Minibinder against the cysteine protease Prp: interface mutation notes

The site on this target poses a mixed chemical problem. Two lysines flank a patch of nonpolar side chains, with a tyrosine, a glutamine and a glycine-containing loop close by. A binder therefore had to cover greasy surface and also offer partners to positive charge, all from a small helical scaffold. The target was the ribosomal processing cysteine protease Prp from Lachnospiraceae, a member of an enzyme family that trims a ribosomal protein. No binding was measured for anything on this page: structures and outcomes alike are computed predictions.

Target sequence: MMTKIKITNVPGYCHIRIEGHAGYGFANLLPEGNDIVCAAISVLGQTAAQCIMDMSEAGKVGIKEMTIKDALIDIKAIPKQIHKSELDIMVKTIKTGYELLAKAHPAYISLGWET

Starting binder, 64 residues: AVEIVRRALRQPLPEGYGPEWLPAVLEHLDEEAARDPSEEAIVQFVRDYLPQDYAAALVARIRQ

A model of the two together, with the target as the first chain:
Amino acid sequence: MMTKIKITNVPGYCHIRIEGHAGYGFANLLPEGNDIVCAAISVLGQTAAQCIMDMSEAGKVGIKEMTIKDALIDIKAIPKQIHKSELDIMVKTIKTGYELLAKAHPAYISLGWET
Amino acid sequence: AVEIVRRALRQPLPEGYGPEWLPAVLEHLDEEAARDPSEEAIVQFVRDYLPQDYAAALVARIRQ
């Protein structure tokens, strides 16, 4: 059972998708160690979502999808051109967090980056 | 003005833009135009969301 993290961040468009992820549902199948991995995946995904919501409130991005529920975080956004670099820094930070997590727990996390 | 933007966006994508951008930006155009269909609002959308060189040419076409 792997959580799949796919991030597309190209000029004009950002799509962050975290699925099959850390949630209450995995606690019934796996030992206590997976709860820690699930929590870390969830915090990173929810942080990305909140940052994008904050940018939208500030008028910097247009949100096209914002799904946050157990087993799925799915975010689609288009940045204003002048604010693209701010979004890029946030996305790079989130990618780095997931890379560290995948290095520590390679059996649980699958990464897919598109640029 | 909206139709001018839609026609322009049927052209090949600028380098680096992926296949998901076009549906997303067209949906966003429709949402913004529903709130404010004025020429000024559409020009601002073009400046905000389209690549700069492309945006400048398109604004000139809208204001003809």

In the modelled starting complex, the binder's Tyr17 lay against target Pro11 and Gly12 and hydrogen-bonded to Gln81. Along the second helix, Glu20, Trp21 and Ala24 met target Tyr13, while Glu27, His28 and Glu31 gathered around Lys64. In the third helix, Asp48 formed a salt bridge with Lys80, and Tyr49 covered Ile78, Pro79 and Lys80. Each candidate below was compared with the best design so far, called the reference.

1. Glu20 to Ile and Tyr49 to Glu. Annotation for this pair: predicted to be strongly affinity-reducing. In the reference, Glu20 touched target Tyr13, while Tyr49 covered Ile78, Pro79 and Lys80 and made a hydrogen bond to Gln81 through its backbone. The new complex was not modelled reliably enough to read its contacts. Replacing an aromatic ring with a charged chain beside Ile78 and Pro79 may have contributed, but the two mutations were not separated. The reference was still the starting design.

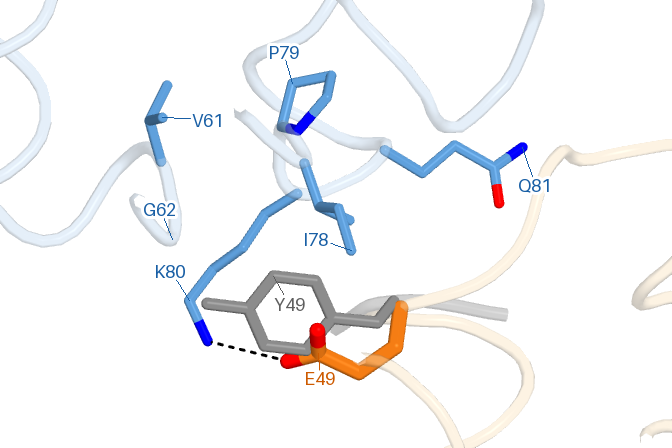
Tyr49 to Glu in the binder, with the old side chain in gray, the new one in orange and target residues Val61, Gly62, Ile78, Pro79, Lys80 and Gln81 in blue. Throughout, dashed lines are the polar contacts of just the one model drawn; the text counts only contacts that most of the models share.

2. Tyr49 to Leu was evaluated for its effect on binding to the target, and the predicted call is strongly unfavorable. This mutation stood alone, so the loss belongs to position 49. Leucine is nonpolar and might seem suited to Ile78 and Pro79, yet the model again gave no dependable view of the new contacts. A likely reason is that leucine lacks the broad aromatic face that tyrosine laid over this patch. The reference did not change.

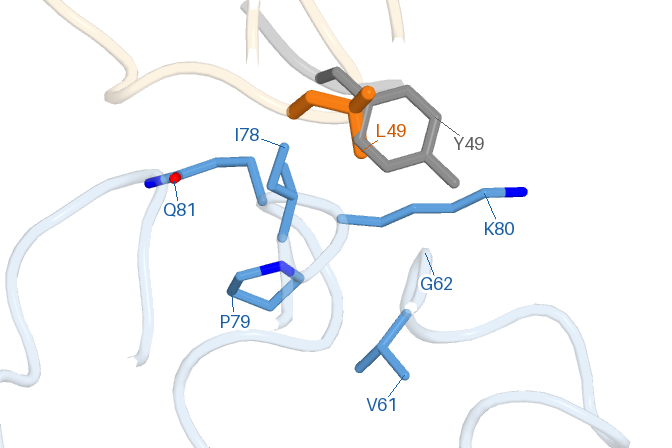
Tyr49 to Leu in the binder, shown near target residues Val61, Gly62, Ile78, Pro79, Lys80 and Gln81.

3. The variant with Glu27 to Thr and His28 to Phe should bind the target less tightly than the reference, by prediction. Thr27 gained a hydrogen bond to target Lys64, and Phe28 spread over Gly62, Ile63, Lys64 and Ile78. Against that, His28's hydrogen bond to Lys64 disappeared, as did the salt bridge from the binder's Glu31 to the same lysine. Ala24 also shifted from Tyr13 towards Lys64 and Ile78. The extra nonpolar contact probably did not repay the lost polar and charged partners of Lys64. The starting design remained the reference.

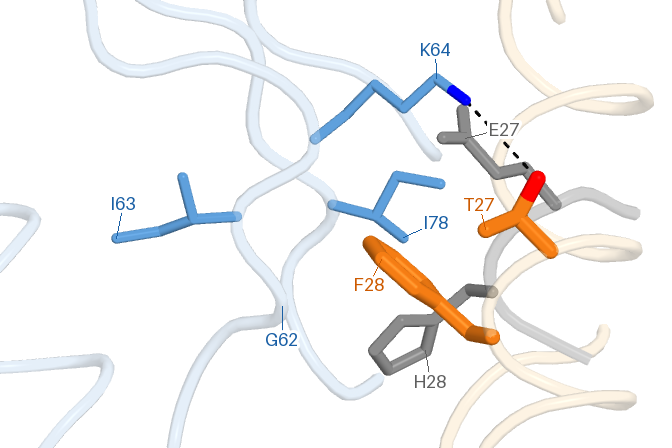
His28 to Phe and Glu27 to Thr in the binder, shown near target residues Gly62, Ile63, Lys64 and Ile78.

4. Here's the takeaway for Tyr49 to Trp: predicted binding improves. Trp49 kept tyrosine's contacts with target Ile78, Pro79 and Lys80, along with the backbone hydrogen bond to Gln81, and reached Val61 and Gly62 as well. The one loss elsewhere was the contact between the binder's Trp21 and target Tyr13. The larger aromatic surface probably explains the gain. Trp49 was carried forward into the new reference.

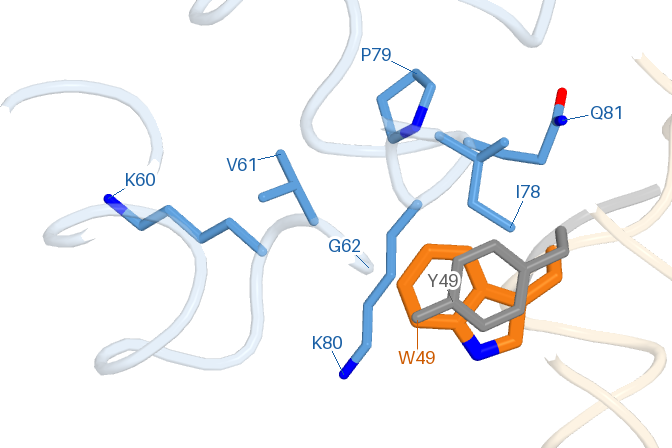
Tyr49 to Trp in the binder, shown near target residues Lys60, Val61, Gly62, Ile78, Pro79, Lys80 and Gln81.

5. Trp21 to Phe and His28 to Gln. Annotation for this pair: predicted to be affinity-enhancing. Phe21 still lay against target Gly12, as Trp21 had. Gln28 kept the hydrogen bond to Lys64 and the contact with Ile78, though it no longer rested steadily against the lysine's side chain. Ala24 lost its touch on Tyr13. These contacts were mostly preserved or reduced, so they do not explain the improvement, and it cannot be assigned to either mutation. Both Phe21 and Gln28 joined the reference.

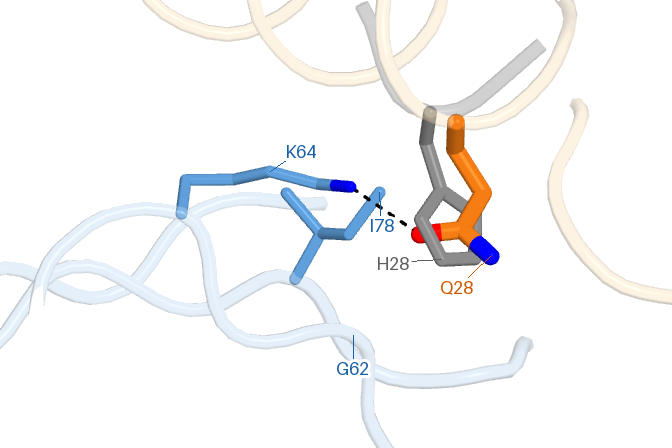
His28 to Gln in the binder, shown near target residues Gly62, Lys64 and Ile78.

6. Pro37 to Ser was evaluated for its effect on binding to the target, and the predicted call is neutral. Position 37 sits in a loop of the binder, and neither proline nor serine made a steady contact with the target. A swap away from the interface would be expected to matter little for direct binding. The reference kept Pro37.

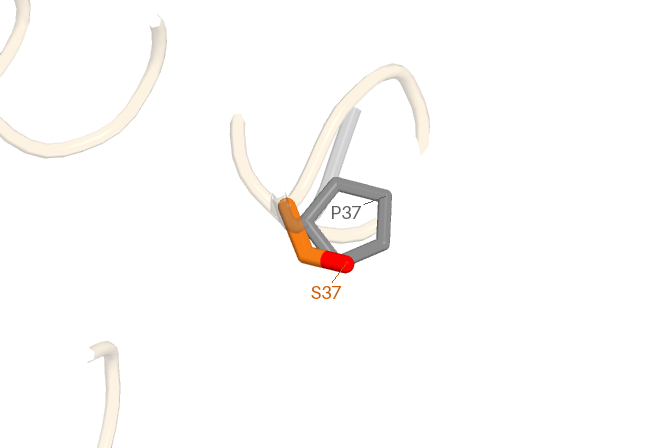
Pro37 to Ser in the binder, with no target residue close enough to be drawn.

7. The variant with Pro12 to Lys and Glu20 to Ala should bind the target more tightly than the reference, by prediction. Lys12, in a loop, had no steady target contact, and neither had the proline before it. Ala20 still touched target Tyr13 despite its smaller size. Elsewhere, the binder's Tyr17 now lay against Gly12 and its Pro51 against Gln81. Dropping an acidic group that had only Tyr13 as a steady contact, and no positive partner, may have helped, but the two mutations were tested only together. Lys12 and Ala20 were both carried forward.

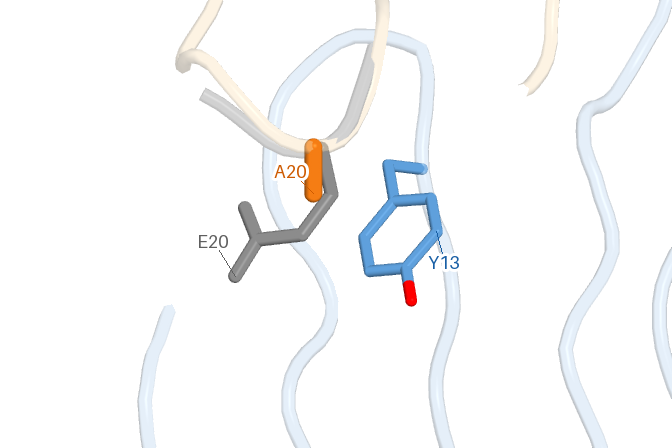
Glu20 to Ala in the binder, shown near target residue Tyr13.

8. Here's the takeaway for Phe21 to Tyr with Glu27 to Gly: predicted binding holds steady. Tyr21 kept the contact with target Gly12 and added Ile78, and Ala24 met Tyr13 again. Gly27 has no side chain to speak of, and only grazed Lys64 where Glu27 had rested against it. Glu31 and Gln28 still served that lysine, which may be why the trimming cost so little. The reference retained Phe21 and Glu27.

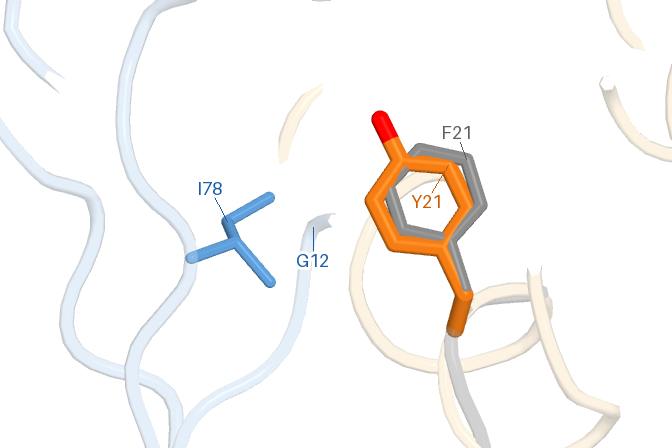
Phe21 to Tyr in the binder, shown near target residues Gly12 and Ile78.

9. Glu32 to Asp and Trp49 to Tyr. Annotation for this pair: predicted to be affinity-neutral. Position 32 had no steady target contact with either acid. Tyr49 gave up Trp49's contact with target Val61 but still covered Ile78, Pro79 and Lys80 and kept the backbone hydrogen bond to Gln81. Ala24 gained Tyr13, while Pro51 lost Gln81. Tyrosine keeps the aromatic character, which may be what counts most here, although tryptophan had held a predicted advantage in the earlier background. The reference stayed with Glu32 and Trp49.

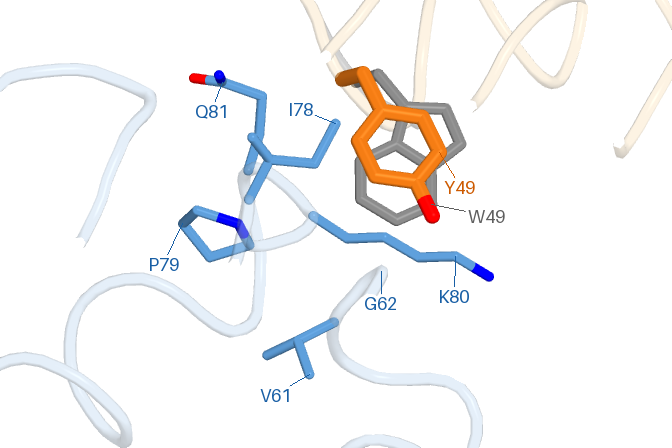
Trp49 to Tyr in the binder, shown near target residues Val61, Gly62, Ile78, Pro79, Lys80 and Gln81.

10. Gln28 to Trp with Arg47 to Asn was evaluated for its effect on binding to the target, and the predicted call is strongly unfavorable. Gln28 had hydrogen-bonded to target Lys64 and lain against both Lys64 and Ile78, whereas Arg47 had only brushed Gln81. The new arrangement could not be read with confidence. Trading a compact polar chain for a bulky, mostly nonpolar one beside a lysine is a plausible cause, though the pair was not split. The reference was unchanged.

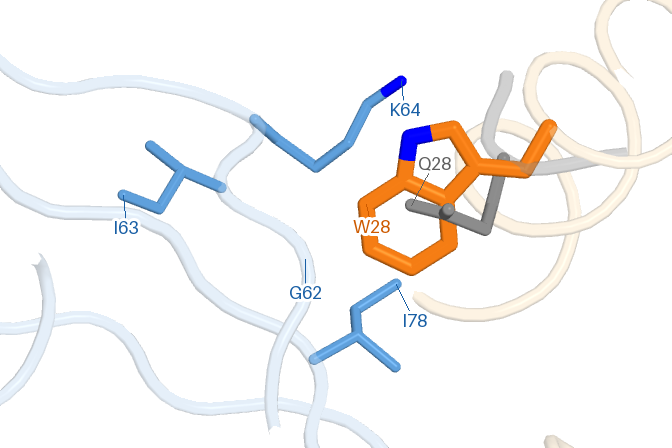
Gln28 to Trp in the binder, shown near target residues Gly62, Ile63, Lys64 and Ile78.

11. The variant with Glu27 to Asn and Gln28 to Ala should bind the target far less tightly than the reference, by prediction. Asn27 made only marginal contact with target Ile63 and Lys64, and Ala28 little more than grazed Ile78. The hydrogen bond from position 28 to Lys64 was gone, and so was Glu31's salt bridge with that lysine. New contacts from Phe21 to Ile78 and from Ala24 to Lys64 did not make up for this. The likely reason is that Lys64 lost most of its polar and charged partners at once. Gln28 and Glu27 stayed in the reference.

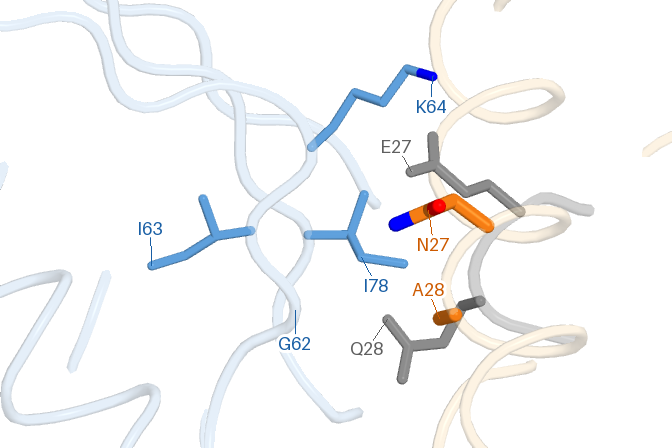
Gln28 to Ala and Glu27 to Asn in the binder, shown near target residues Gly62, Ile63, Lys64 and Ile78.

12. Here's the takeaway for Phe21 to Tyr, tested alone: predicted binding holds steady. Tyr21 touched target Gly12 as Phe21 had and also reached Ile78, while Ala24 regained Tyr13. The two residues are close in size and both aromatic, which fits the small effect. The added contacts brought no predicted gain, and the reference kept Phe21.

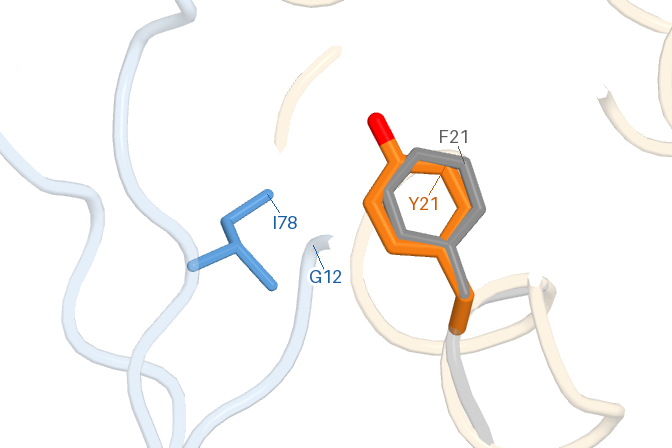
Phe21 to Tyr in the binder, shown near target residues Gly12 and Ile78.

13. Asp48 to Phe and Trp49 to Tyr. Annotation for this pair: predicted to be affinity-reducing. Phe48 still touched target Lys80 and kept the backbone hydrogen bond to Gln81, but the salt bridge with Lys80 was lost. Tyr49 no longer reached Val61, and Pro51 left Gln81. Since tyrosine at 49 had been neutral alongside a change at 32, the missing negative charge at 48 is the likelier cause, though this is not proven. The reference kept Asp48 and Trp49.

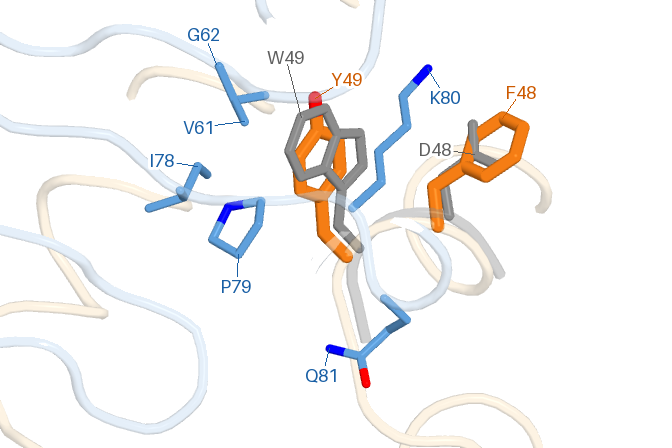
Trp49 to Tyr and Asp48 to Phe in the binder, shown near target residues Val61, Gly62, Ile78, Pro79, Lys80 and Gln81.

14. Ala24 to His with Glu27 to Arg was evaluated for its effect on binding to the target, and the predicted call is strongly unfavorable. His24 settled against target Lys64 and Ile78, where Ala24 had made only light contact, but Arg27 held no steady contact at all. Trp49's backbone hydrogen bond to Gln81 and Pro51's contact with the same residue also vanished. Placing a positive arginine near Lys64 probably caused repulsion, though the larger residue at 24 may share the blame. Neither mutation was kept.

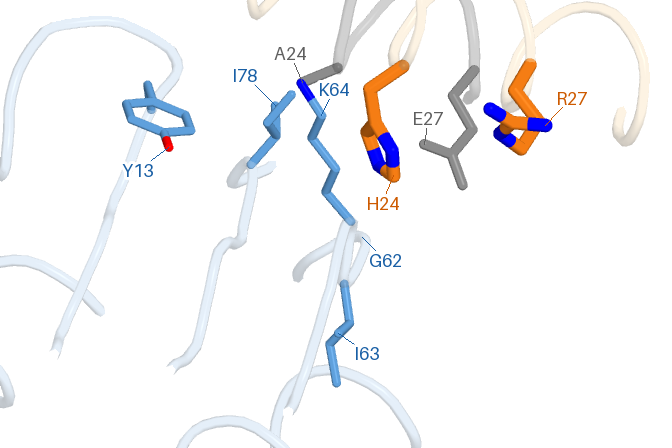
Ala24 to His and Glu27 to Arg in the binder, shown near target residues Tyr13, Gly62, Ile63, Lys64 and Ile78.

15. The variant with Tyr17 to Phe and Trp49 to Leu should bind the target far less tightly than the reference, by prediction. Phe17 still lay against target Pro11 and Gly12 but lost the hydrogen bond to Gln81. Leu49 kept its own backbone hydrogen bond to Gln81, yet touched only Lys80, giving up Val61, Ile78 and Pro79. The loss of aromatic cover at 49 is a probable contributor, in line with the earlier leucine variant, while the share due to position 17 is unknown. Tyr17 and Trp49 remained.

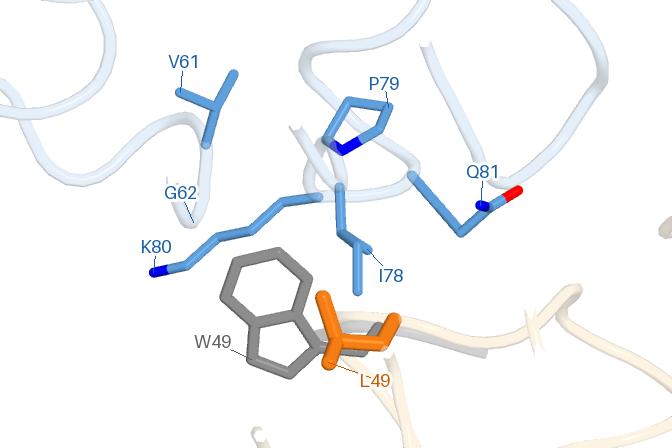
Trp49 to Leu in the binder, shown near target residues Val61, Gly62, Ile78, Pro79, Lys80 and Gln81.

16. Here's the takeaway for Gln28 to Ile with Asp48 to Glu: predicted binding deteriorates sharply. Glu48 reproduced all of Asp48's contacts, including the salt bridge with target Lys80. Ile28 kept Ile78 but could not hydrogen-bond to Lys64 through its nonpolar side chain, and Glu31's salt bridge to that lysine was lost too. Phe21 and Ala24 picked up extra contacts without rescuing the prediction. The contacts point towards position 28, but the pair leaves some doubt. The reference held.

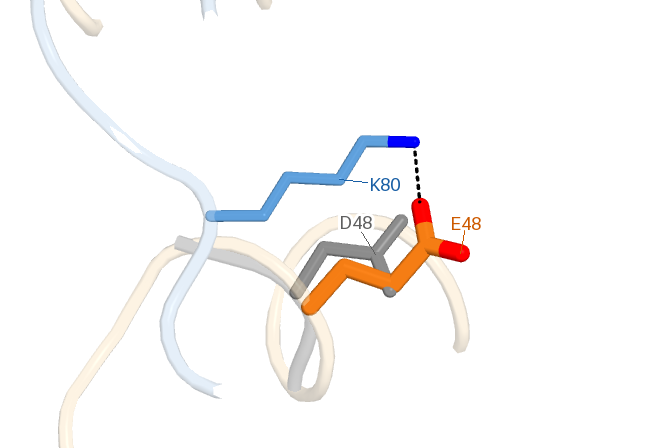
Asp48 to Glu in the binder, shown near target residue Lys80.

17. Tyr17 to Asp. Annotation for this mutation: predicted to be strongly affinity-reducing. Asp17 only skimmed target Pro11 and Gly12, and the hydrogen bond to Gln81 was lost, as was Pro51's contact with Gln81. A small charged chain probably cannot replace the tyrosine's broad aromatic surface against the loop. Tyr17 was retained.

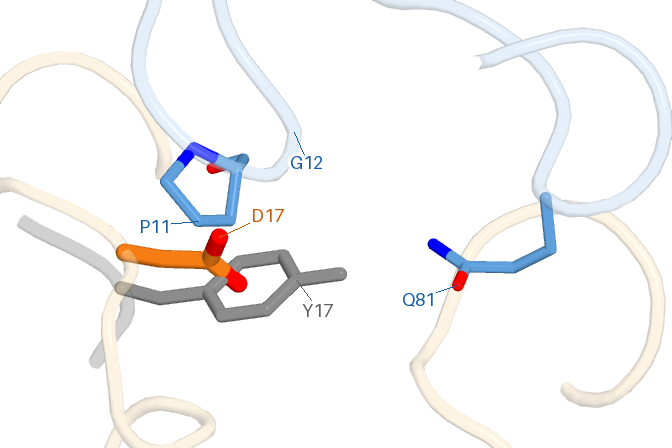
Tyr17 to Asp in the binder, shown near target residues Pro11, Gly12 and Gln81.

The overall best was therefore the reference set by candidate 7, carrying Lys12, Ala20, Phe21, Gln28 and Trp49. It was predicted to be far better than the starting design, with a confidently modelled interface.

Final binder: AVEIVRRALRQKLPEGYGPAFLPAVLEQLDEEAARDPSEEAIVQFVRDWLPQDYAAALVARIRQ

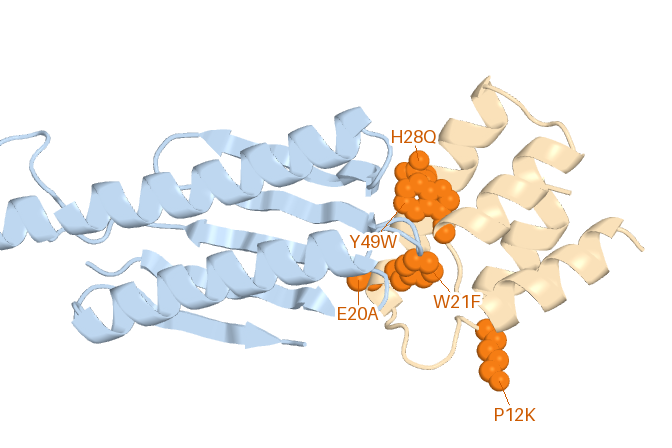
The whole final complex, with the target in pale blue, the binder in pale orange and the side chains that differ from the start as orange spheres.

What this target wants from a binder

The predictions favor a large aromatic residue at binder position 49, over target Val61, Ile78, Pro79 and Lys80. Tryptophan beat tyrosine when tested alone, though a later return to tyrosine, paired with a change at 32, was neutral. Leucine failed alone and again in a pair, and glutamate failed in a pair.

Position 28 appears to need a compact polar side chain that can hydrogen-bond to target Lys64 while touching Ile78. Glutamine served in the best design and histidine in the start. Phenylalanine, tryptophan, alanine and isoleucine all came with predicted losses, each alongside a second mutation. Glu31's salt bridge supports the same lysine and was missing in several weaker candidates, so it seems worth protecting. Position 27 looks more forgiving: glycine was tolerated there, but a positive charge is best avoided.

Tyr17 should stay. Aspartate in its place was strongly unfavorable, and phenylalanine remains unresolved because it was tested only with a harmful partner. At position 48, an acid facing target Lys80 is favored. Losing that charge went with a weaker prediction, while glutamate kept the contacts but was never judged alone.

Position 21 accepts phenylalanine or tyrosine about equally well, and a small alanine at 20 suits target Tyr13 in the best design. The broader lesson is to pair aromatic cover over the nonpolar patch with polar or acidic partners for both lysines, and not to trade those partners for extra greasy contact.